# Fitting a minibinder to a DUF86 protein

How can a small protein cover an oily patch that is surrounded by charges? At this site on a DUF86 domain-containing protein from Spirochaetaceae, hydrophobic side chains share helices with lysine and arginine, beside a strongly acidic loop. A binder has to displace water from the oily surface without leaving polar groups stranded.

Target sequence, possibly a single domain of the protein: MHYNGVVQRKIAMLDDQLLQIEKHISSLSYEEFKDNWLLKSGAERALQVAVEIMIDIAERIIALNNAGPAESAAKAMEKLESLEIIKSAEPYRSMVKFRNIIVHEYEEIDPQIMWDLLQNRLDDFRAFRDELDQVK

Starting binder, 80 residues: DEDALELLRLVLSDDEDAARRFAELARRLFPSPRVRWRVIYAIVPPAGAVEDEAARERLAEEIVARRRPELEEEQRRARQ

This is the structural model for those sequences.
């Protein structure tokens, strides 16, 4: 990886966030998760933070390429695609859109939906990180 | 259905205000948080389903068809 130290630190923060989420998932069943208000709130926040780190990484890479700023976080993902840093803006653009909706929805995310995100969507963050590692 | 199309338009918009307006509209159309979150999850991910106009329109029609009975039942309950 040949990004500057700031980008490298942000990638490490993303990795740490994913590991913390996995630690809580690997130790629980859905039944233990669905009725624990504190875990659900923490998981929701942890996923939001992971998206925020992804956006920050994208914006910093755009700046390093003198290609910005992007008009929005969703546009930042499209710009990474046009710069050939990532192969496609999706699913990352949609992850940003979903996070933006969560911020304005004050009621708790349905526990079954949150569980599906924790079980099946963490790989999207890993794919993002892996694409960044492959760029030289 | 104009409501479903507006929700989809707001999801696709890059306007900073679009997410807030989406959440406000979704709360008005689907007062039950459980129903509302199912609608949100159906139309936002996965991103591939909303990449083109035809896929977006099919998703909007599916949301309206699957949620119409629930919406009508919730509106009936809210009046009582």
């Amino acid at each position: 990886m040949h990004y500057n130290g700031v980008v490298q630190r942000k990638i490490a923060m993303l990795d740490d966030q994913l590991l913390q989420i996995e630690k809580h998932i690997s130790s629980l069943s859905y039944e233990e998760f669905k009725d624990n208000w504190l875990l659900k709130s923490g998981a929701e926040r942890a996923l939001q933070v992971a998206v925020e780190i992804m956006i920050d990484i994208a914006e910093r890479i755009i700046a390093l390429n003198n290609a910005g700023p992007a008009e929005s976080a969703a546009k930042a993902m499209e710009k990474l695609e046009s710069l050939e840093i990532i192969k496609s803006a999706e699913p990352y653009r949609s992850m940003v859109k979903f996070r933006n909706i969560i911020v304005h929805e004050y009621e708790e995310i349905d526990p079954q939906i949150m569980w599906d995100l924790l079980q099946n969507r963490l790989d999207d963050f890993r794919a993002f990180r892996d694409e960044l590692d492959q760029v030289k | 259905d104009e409501d479903a199309l507006e929700l989809l338009r707001l999801v696709l918009s890059d306007d900073e205000d679009a997410a807030r307006r989406f959440a406000e509209l979704a709360r008005r159309l689907f007062p039950s948080p459980r129903v509302r979150w199912r609608v949100i999850y159906a139309i936002v991910p996965p991103a591939g389903a909303v990449e083109d106009e035809a896929a977006r329109e099919r998703l909007a029609e599916e949301i309206v068809a699957r949620r119409r009975p629930e919406l009508e039942e919730e509106q009936r309950r809210a009046r009582q």

All structures and binding outcomes here are computed, not measured. Each mutant is built on the best design so far, called the reference, and compared with it. Residues numbered above 80 belong to the target, and lower numbers belong to the binder unless stated otherwise.

At the start, the binder's third helix lays Trp37, Ile40, Tyr41 and Val44 against the target's Phe98. Its second helix covers Ile101 and His104, while its first helix and the following loop meet Lys97.

## Leu12→Val

Is binding preserved in the Leu12→Val mutant? Yes, it is predicted to be essentially preserved. In the first helix, leucine only grazes the target's Lys97, and valine does the same, so shortening it probably sacrifices little. The starting design remains the reference.

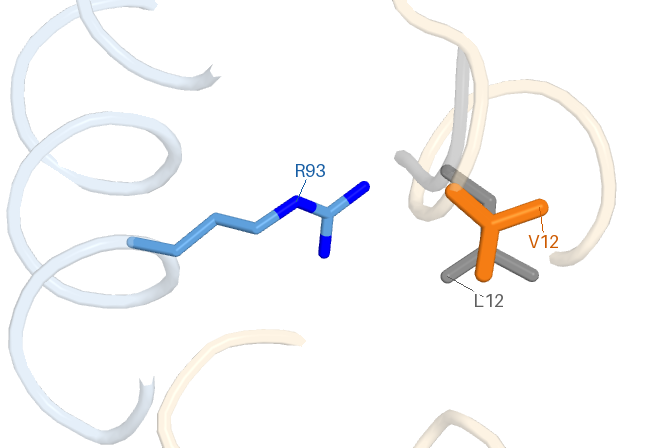
Leu12→Val with the target's Arg93, showing the old side chain in gray, the new one in orange and the target residue in blue. Only one of the repeated predictions is pictured each time, with dashes for its possible hydrogen bonds; only those that persist from model to model count as bonds in the text.

## Ala19→Asp and Arg20→Tyr

Should we expect Ala19→Asp with Arg20→Tyr to leave binding intact, or change it? The prediction leaves it intact. In the second helix, Ala19 rests on the target's Asn100 and Ile101. Aspartate gives up Ile101 but forms a salt bridge with Lys97 and a hydrogen bond to Asn100. Tyr20 lies against His104 as arginine does, and Val44 gains contact with Lys97 and Ile101. The new polar bonds may only repay the cost of stripping water from aspartate. Neither substitution is kept.

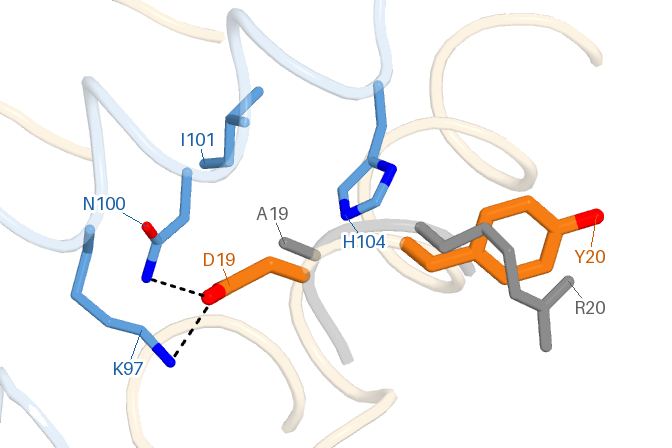
Ala19→Asp and Arg20→Tyr with the target's Lys97, Asn100, Ile101 and His104.

## Val44→Lys

If the Val44→Lys mutant were built, would it beat the reference? Probably not; it is predicted to fall short. Valine, in the third helix, sits against the target's Phe98, while the lysine mutant yields no reliable bound structure. A charge probably suits this oily spot poorly, especially near the target's own Lys97. Valine stays.

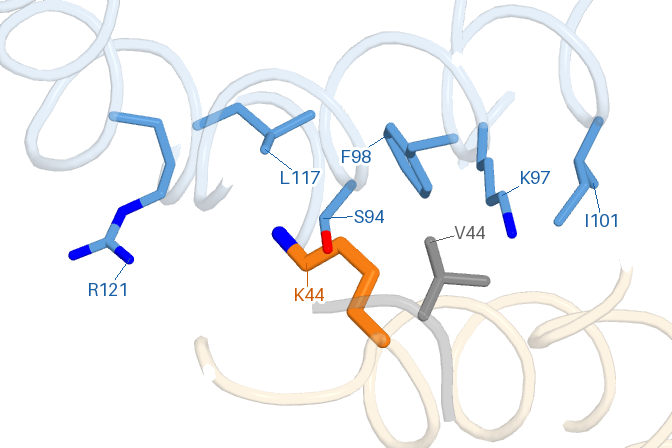
Val44→Lys with target residues including Ser94, Lys97 and Phe98.

## Ala23→Arg, Arg27→Glu and Glu51→Leu

Does binding survive Ala23→Arg, Arg27→Glu and Glu51→Leu together? It is predicted to be reduced. In the reference's second helix, Ala23 nestles against the target's His104, and Arg27 hydrogen-bonds to the His104 backbone and pairs with Glu105. Glu51, in a loop, has no lasting contact. The mutant cannot be placed with confidence, so crowding at 23 and charge repulsion at 27 are only plausible explanations. All three are dropped.

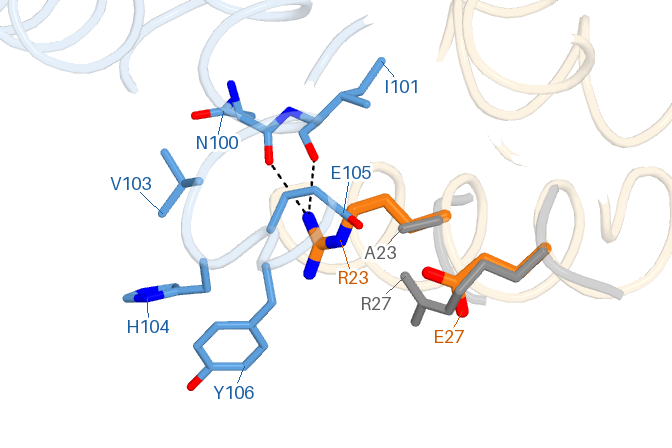
Ala23→Arg and Arg27→Glu with target residues including His104, Glu105 and Tyr106.

## Pro45→Phe

Would Pro45→Phe leave binding as it is, or change it? Change it, and greatly for the better, in the prediction. Proline, in the loop just past the third helix, has no steady partner. Phenylalanine reaches the target's Ser94, Met95, Phe98 and Arg121, and its ring probably extends the hydrophobic interface over unused surface. Elsewhere, Arg38 gains a salt bridge with Asp110, and Val11 loses a backbone hydrogen bond to Lys97. This mutant becomes the reference.

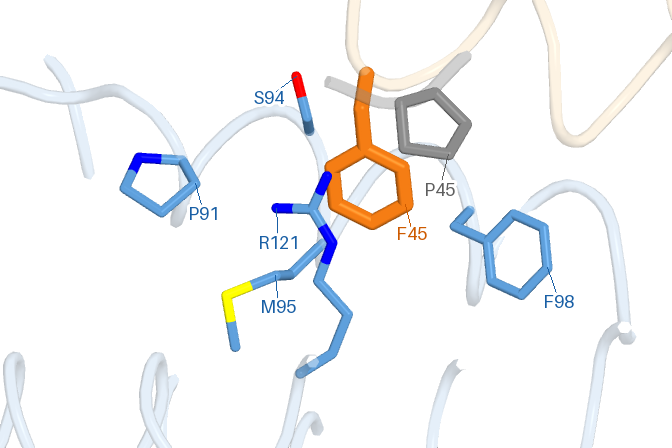
Pro45→Phe with the target's Pro91, Ser94, Met95, Phe98 and Arg121.

## Ser13→Asp

Would a Ser13→Asp mutant outdo the reference? Probably not; they are expected to be even. This loop residue hydrogen-bonds to the target's Lys97 through the backbone, with either side chain. The added negative charge forms no salt bridge, and serine stays.

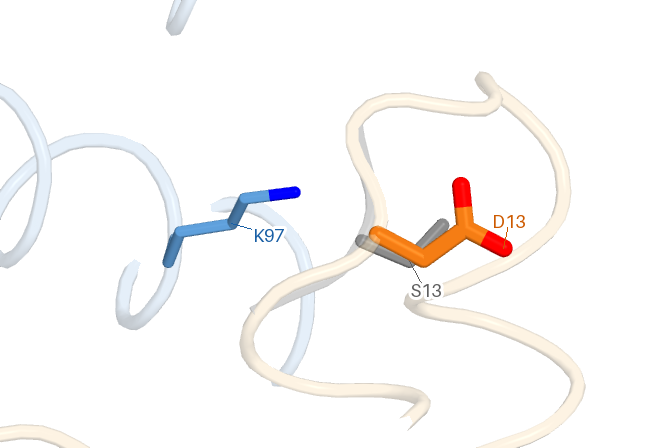
Ser13→Asp with the target's Lys97.

## Glu2→Ala, Arg38→Ala and Ala42→Asn

Is binding preserved with Glu2→Ala, Arg38→Ala and Ala42→Asn? Preserved and improved, according to the prediction. In the third helix, Arg38 pairs with the target's Asp110, hydrogen-bonds to Gln112 and leans on Ile113, whereas alanine merely brushes Ile113. Positions 2 and 42 have no steady contact before or after. The contacts do not explain the gain, and no single substitution can claim it, but that salt bridge appears dispensable. All three enter the reference.

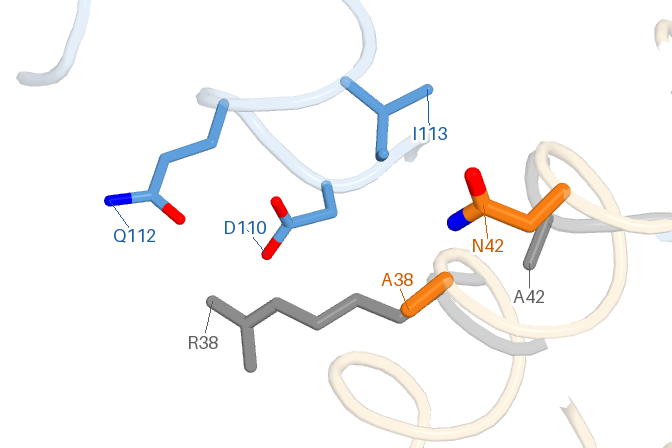
Arg38→Ala and Ala42→Asn with the target's Asp110, Gln112 and Ile113.

## Pro33→His, Tyr41→Lys and Phe45→Asn

Should Pro33→His, Tyr41→Lys and Phe45→Asn alter binding? Yes, they are predicted to make it far worse. In the reference, Pro33 touches the target's Glu107. Tyr41 covers Phe98, Ile113 and Leu117 and hydrogen-bonds to Asp116, with Phe45 covering the adjoining patch. The mutant has no dependable bound arrangement. Trading both rings for polar groups probably undermines the hydrophobic core, though His33 may contribute. The reference stands.

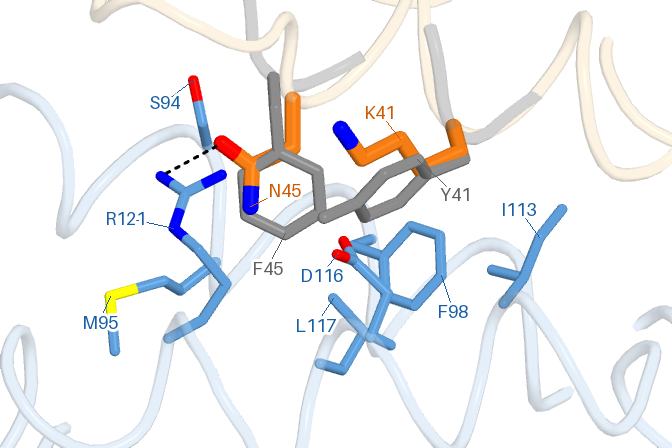
Tyr41→Lys and Phe45→Asn with target residues including Met95, Phe98, Ile113 and Leu117.

## Ala49→Leu

Could the Ala49→Leu mutant bind more tightly than the reference? Probably not; it is computed to bind less well. Alanine and leucine alike only skim the target's Glu90 from this loop, so the extra bulk finds no hydrophobic partner. The contacts leave the decline unexplained, and alanine is retained.

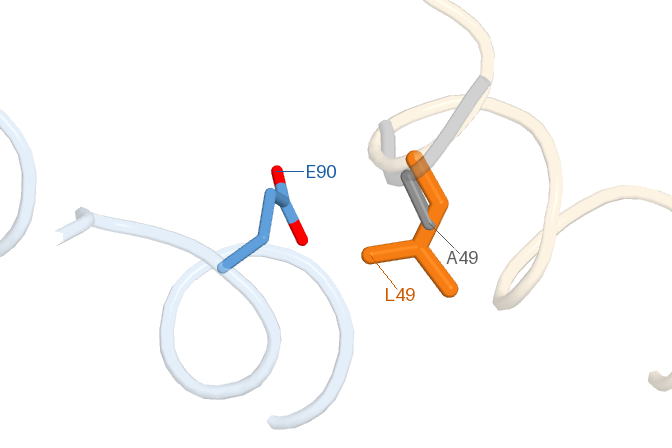
Ala49→Leu with the target's Glu90.

## Arg20→His, Tyr41→Leu and Val44→Met

Does binding hold up under Arg20→His, Tyr41→Leu and Val44→Met? No, the prediction is sharply reduced binding. His20 still meets the target's His104. Leu41 keeps tyrosine's hydrophobic partners but loses Asp116. Met44 keeps the backbone bond to Ser94 and contact with Lys97 and Phe98, while its packing shifts from Ser94 to Ile101. Farther off, Ala23 leaves His104, Pro33 leaves Glu107, and Trp37 loses its bond to the Glu108 backbone. This suggests that shape matters as well as hydrophobicity, without singling out a cause. None is kept.

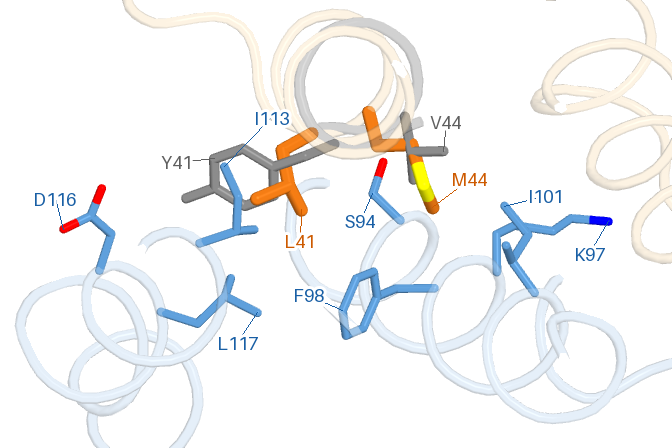
Tyr41→Leu and Val44→Met with target residues including Ser94, Phe98, Ile101 and Asp116.

## Ala19→Phe and Ile40→Val

Will Ala19→Phe with Ile40→Val leave binding intact, or shift it? Shift it, and the predicted result is much worse. Phe19 keeps the target's Asn100 but trades Ile101 for Lys97. Val40 keeps Phe98 and Ile101 but no longer reaches Glu105. Val11 and Leu12 gain backbone bonds to Lys97, and Arg27 settles against Glu105, while Pro33 loses Glu107. Too much bulk at 19, too little at 40, or both may disturb the fit. The pair is discarded.

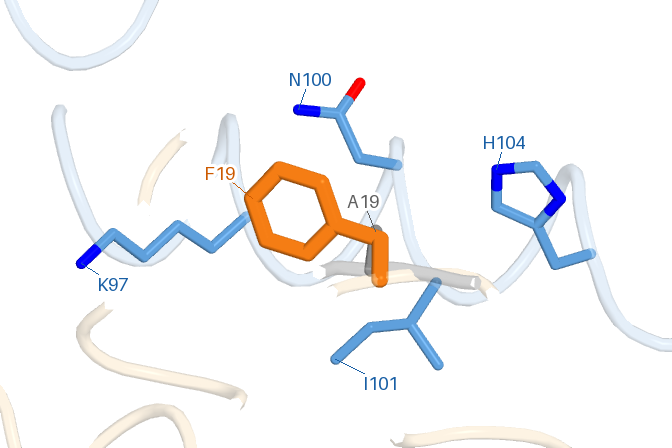
Ala19→Phe with the target's Lys97, Asn100, Ile101 and His104.

## Val44→Glu

Supposing we built Val44→Glu, would it surpass the reference? Probably not; it is predicted to fall far short. Valine lies against the target's Ser94, Lys97 and Phe98, with a backbone bond to Ser94. Glutamate might seem a match for Lys97, yet no trustworthy complex emerges. Since lysine also fares poorly here, burying either charge beside Phe98 is the likely problem. Valine remains.

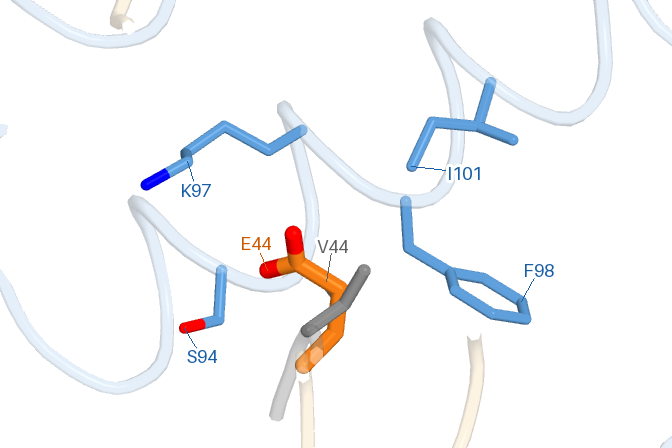
Val44→Glu with the target's Ser94, Lys97, Phe98 and Ile101.

## Ala19→Ser

Is binding maintained in the Ala19→Ser mutant? Maintained and strengthened, by prediction. Serine keeps alanine's contacts with the target's Asn100 and Ile101 and adds a hydrogen bond to Lys97. It seems small enough to reach Lys97 without abandoning Ile101, unlike aspartate or phenylalanine in their mutants. Val11 also gains a backbone bond to Arg93, while Asp14 loses its salt bridge with Lys97 and Phe45 loses touch with Leu117. Ser19 joins the reference.

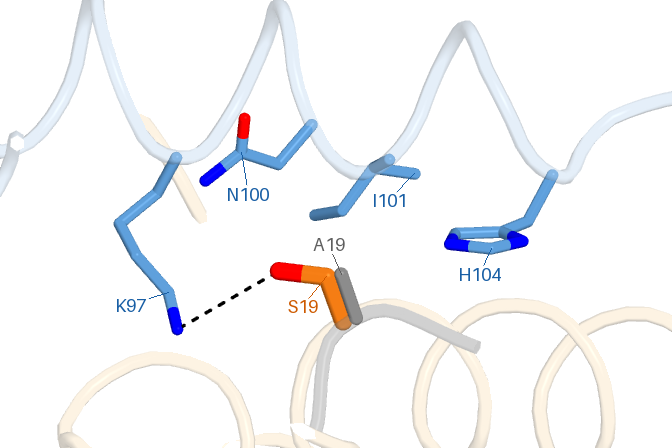
Ala19→Ser with the target's Lys97, Asn100, Ile101 and His104.

## Ser13→Asp with Ser19 in place

On this reference, should we expect Ser13→Asp to change binding? Yes, the predicted change is for the worse. Ser13 now makes backbone hydrogen bonds to both Arg93 and Lys97 of the target. Aspartate keeps only the latter, although Phe45 regains Leu117. The substitution may be costly now, after being neutral earlier, because there is an Arg93 bond to lose. Serine stays.

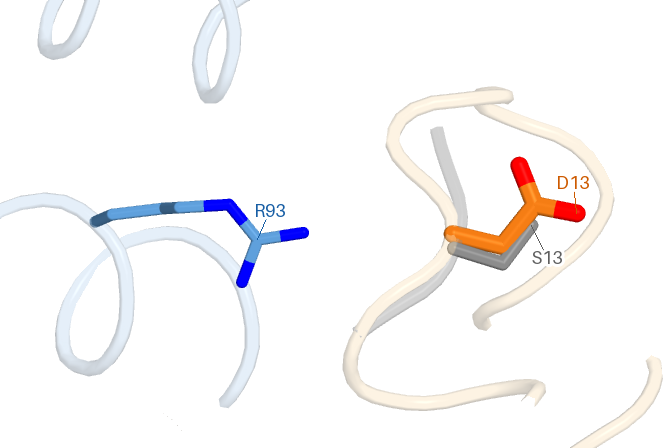
Ser13→Asp with the target's Arg93.

## Val11→Glu, Leu25→Arg and Trp37→Phe

Would a mutant carrying Val11→Glu, Leu25→Arg and Trp37→Phe beat the reference? Probably not; its modelled binding is far weaker. Glu11 keeps the backbone bond to the target's Arg93, and adds a salt bridge with it and a backbone bond to Lys97. Neither residue at 25 holds a contact. Phe37 stays along the acidic loop but loses Phe98, Asp110 and tryptophan's bond to the Glu108 backbone. Arg36 gains packing against Glu105 as Ile40 loses it, and the binder's Arg56 comes near the like-charged Arg93. The cause cannot be isolated, and the set is dropped.

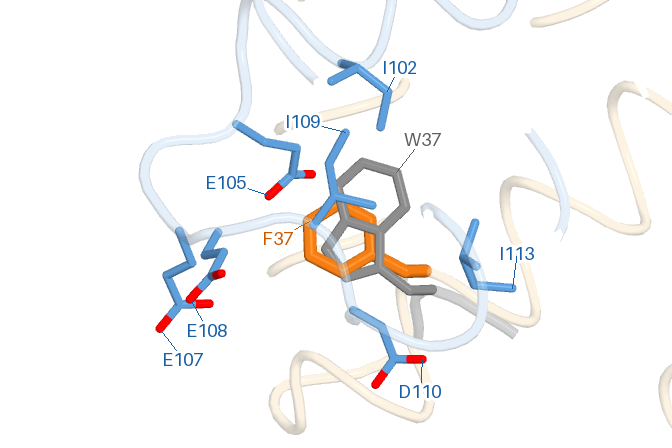
Trp37→Phe with target residues including Ile102, Glu105, Glu108 and Ile109.

## Leu10→Glu

Is binding retained in the Leu10→Glu mutant? No, it is predicted to drop steeply. Leucine has only a glancing contact with the target's Lys97, and glutamate has no steady one. Val11 also loses its bond to Arg93, and Ile40 its contact with Glu105. Such a large effect suggests that leucine helps position the first helix within the binder, although the contacts cannot establish this. Leucine is kept.

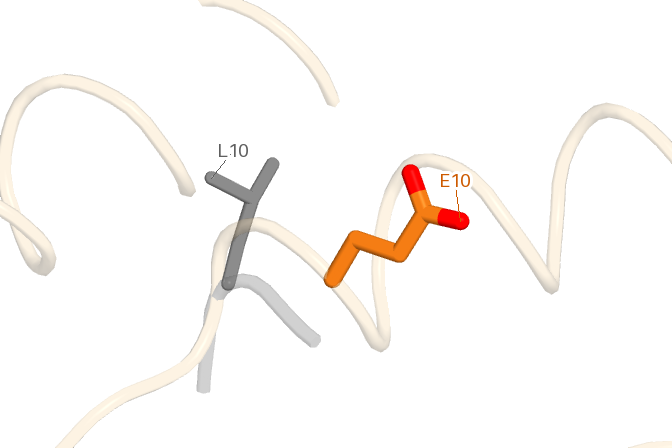
Leu10→Glu, with the old binder laid onto the new pose and no target residue close enough to draw.

## Tyr41→Arg and Phe45→Ser

Would Tyr41→Arg with Phe45→Ser leave binding alone, or change it? Change it, with a severe predicted loss. Both rings rest on the target's Phe98 in the reference, and without them no convincing bound structure is found. Arginine could in principle pair with Asp116, but that seems a poor exchange for covering Phe98, Met95, Ile113 and Leu117. The reference is unchanged.

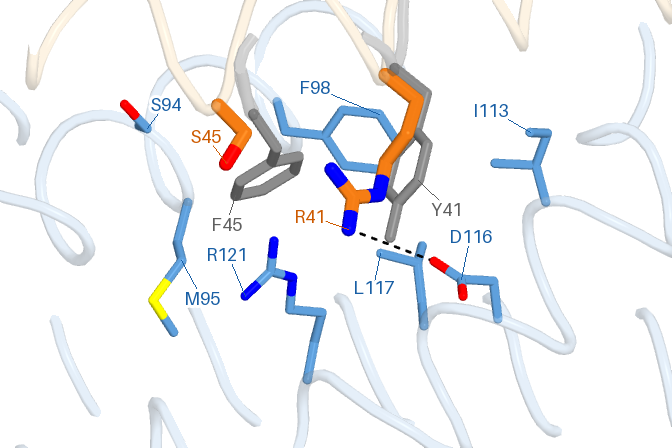
Tyr41→Arg and Phe45→Ser with target residues including Met95, Phe98, Ile113, Asp116 and Leu117.

## Trp37→Phe and Pro69→Ile

If built, would the Trp37→Phe and Pro69→Ile mutant bind better than the reference? Most likely, yes, says the prediction. Phe37 keeps the target's Ile102, Glu105, Ile109 and Asp110, leaves Phe98, and rests against Glu108 instead of hydrogen-bonding to it. Arg36 gains packing against Glu105, while Arg27 leaves Tyr106 and Tyr41 loses its bond to Asp116.

Position 69 has no steady target contact either way, though replacing proline could stabilize the fourth helix. The credit cannot be divided, but Phe37 is evidently tolerated, which casts suspicion on Glu11 or Arg25 in the earlier triple mutant. Both substitutions are kept.

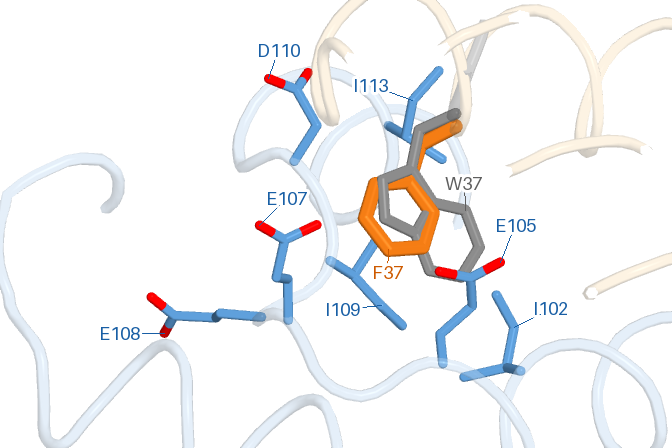
Trp37→Phe with target residues including Ile102, Glu105, Glu108, Ile109 and Asp110.

## What this target wants from a binder

That last mutant is the best overall. It carries Glu2→Ala, Ala19→Ser, Trp37→Phe, Arg38→Ala, Ala42→Asn, Pro45→Phe and Pro69→Ile, and is predicted to bind far better than the start, with a confidently modelled interface.

Final binder: DADALELLRLVLSDDEDASRRFAELARRLFPSPRVRFAVIYNIVFPAGAVEDEAARERLAEEIVARRRIELEEEQRRARQ

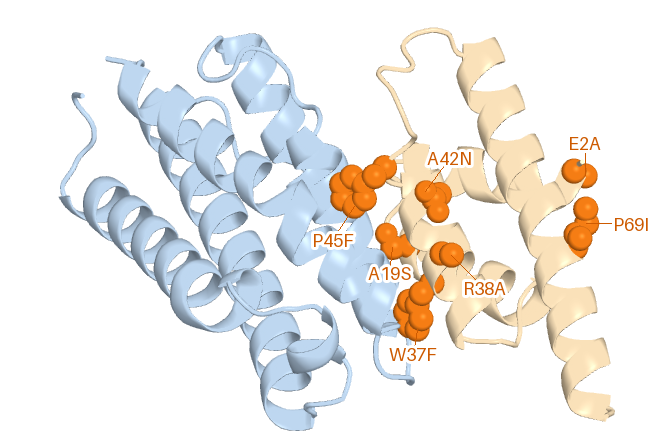
The final complex, with the target in pale blue, the binder in pale orange and side chains that differ from the start as orange spheres.

The predictions favor a hydrophobic core around the target's Phe98, made of the binder's Ile40, Tyr41, compact Val44 and aromatic Phe45. Phe45 is the clearest single gain. Another aromatic ring, at 37, lies along Ile102 and the acidic loop.

Around this core, they favor a small hydrogen-bonding residue at 19 beside Lys97, and backbone bonds from positions 11 to 13 to Arg93 and Lys97. The best design also retains Phe22 on Ile101, Arg20 and Ala23 on His104, Arg27 and Arg36 facing the loop's glutamates, and Asp14 paired with the target's Lys75 and Arg93, though none of these is tested alone.

The predictions disfavor a charge at 44, polar replacements for both rings at 41 and 45, glutamate at 10, leucine at 49 and, once Ser19 is present, aspartate at 13. An added salt bridge is no guarantee of better predicted binding, and keeping the oily patch closely covered appears to matter more.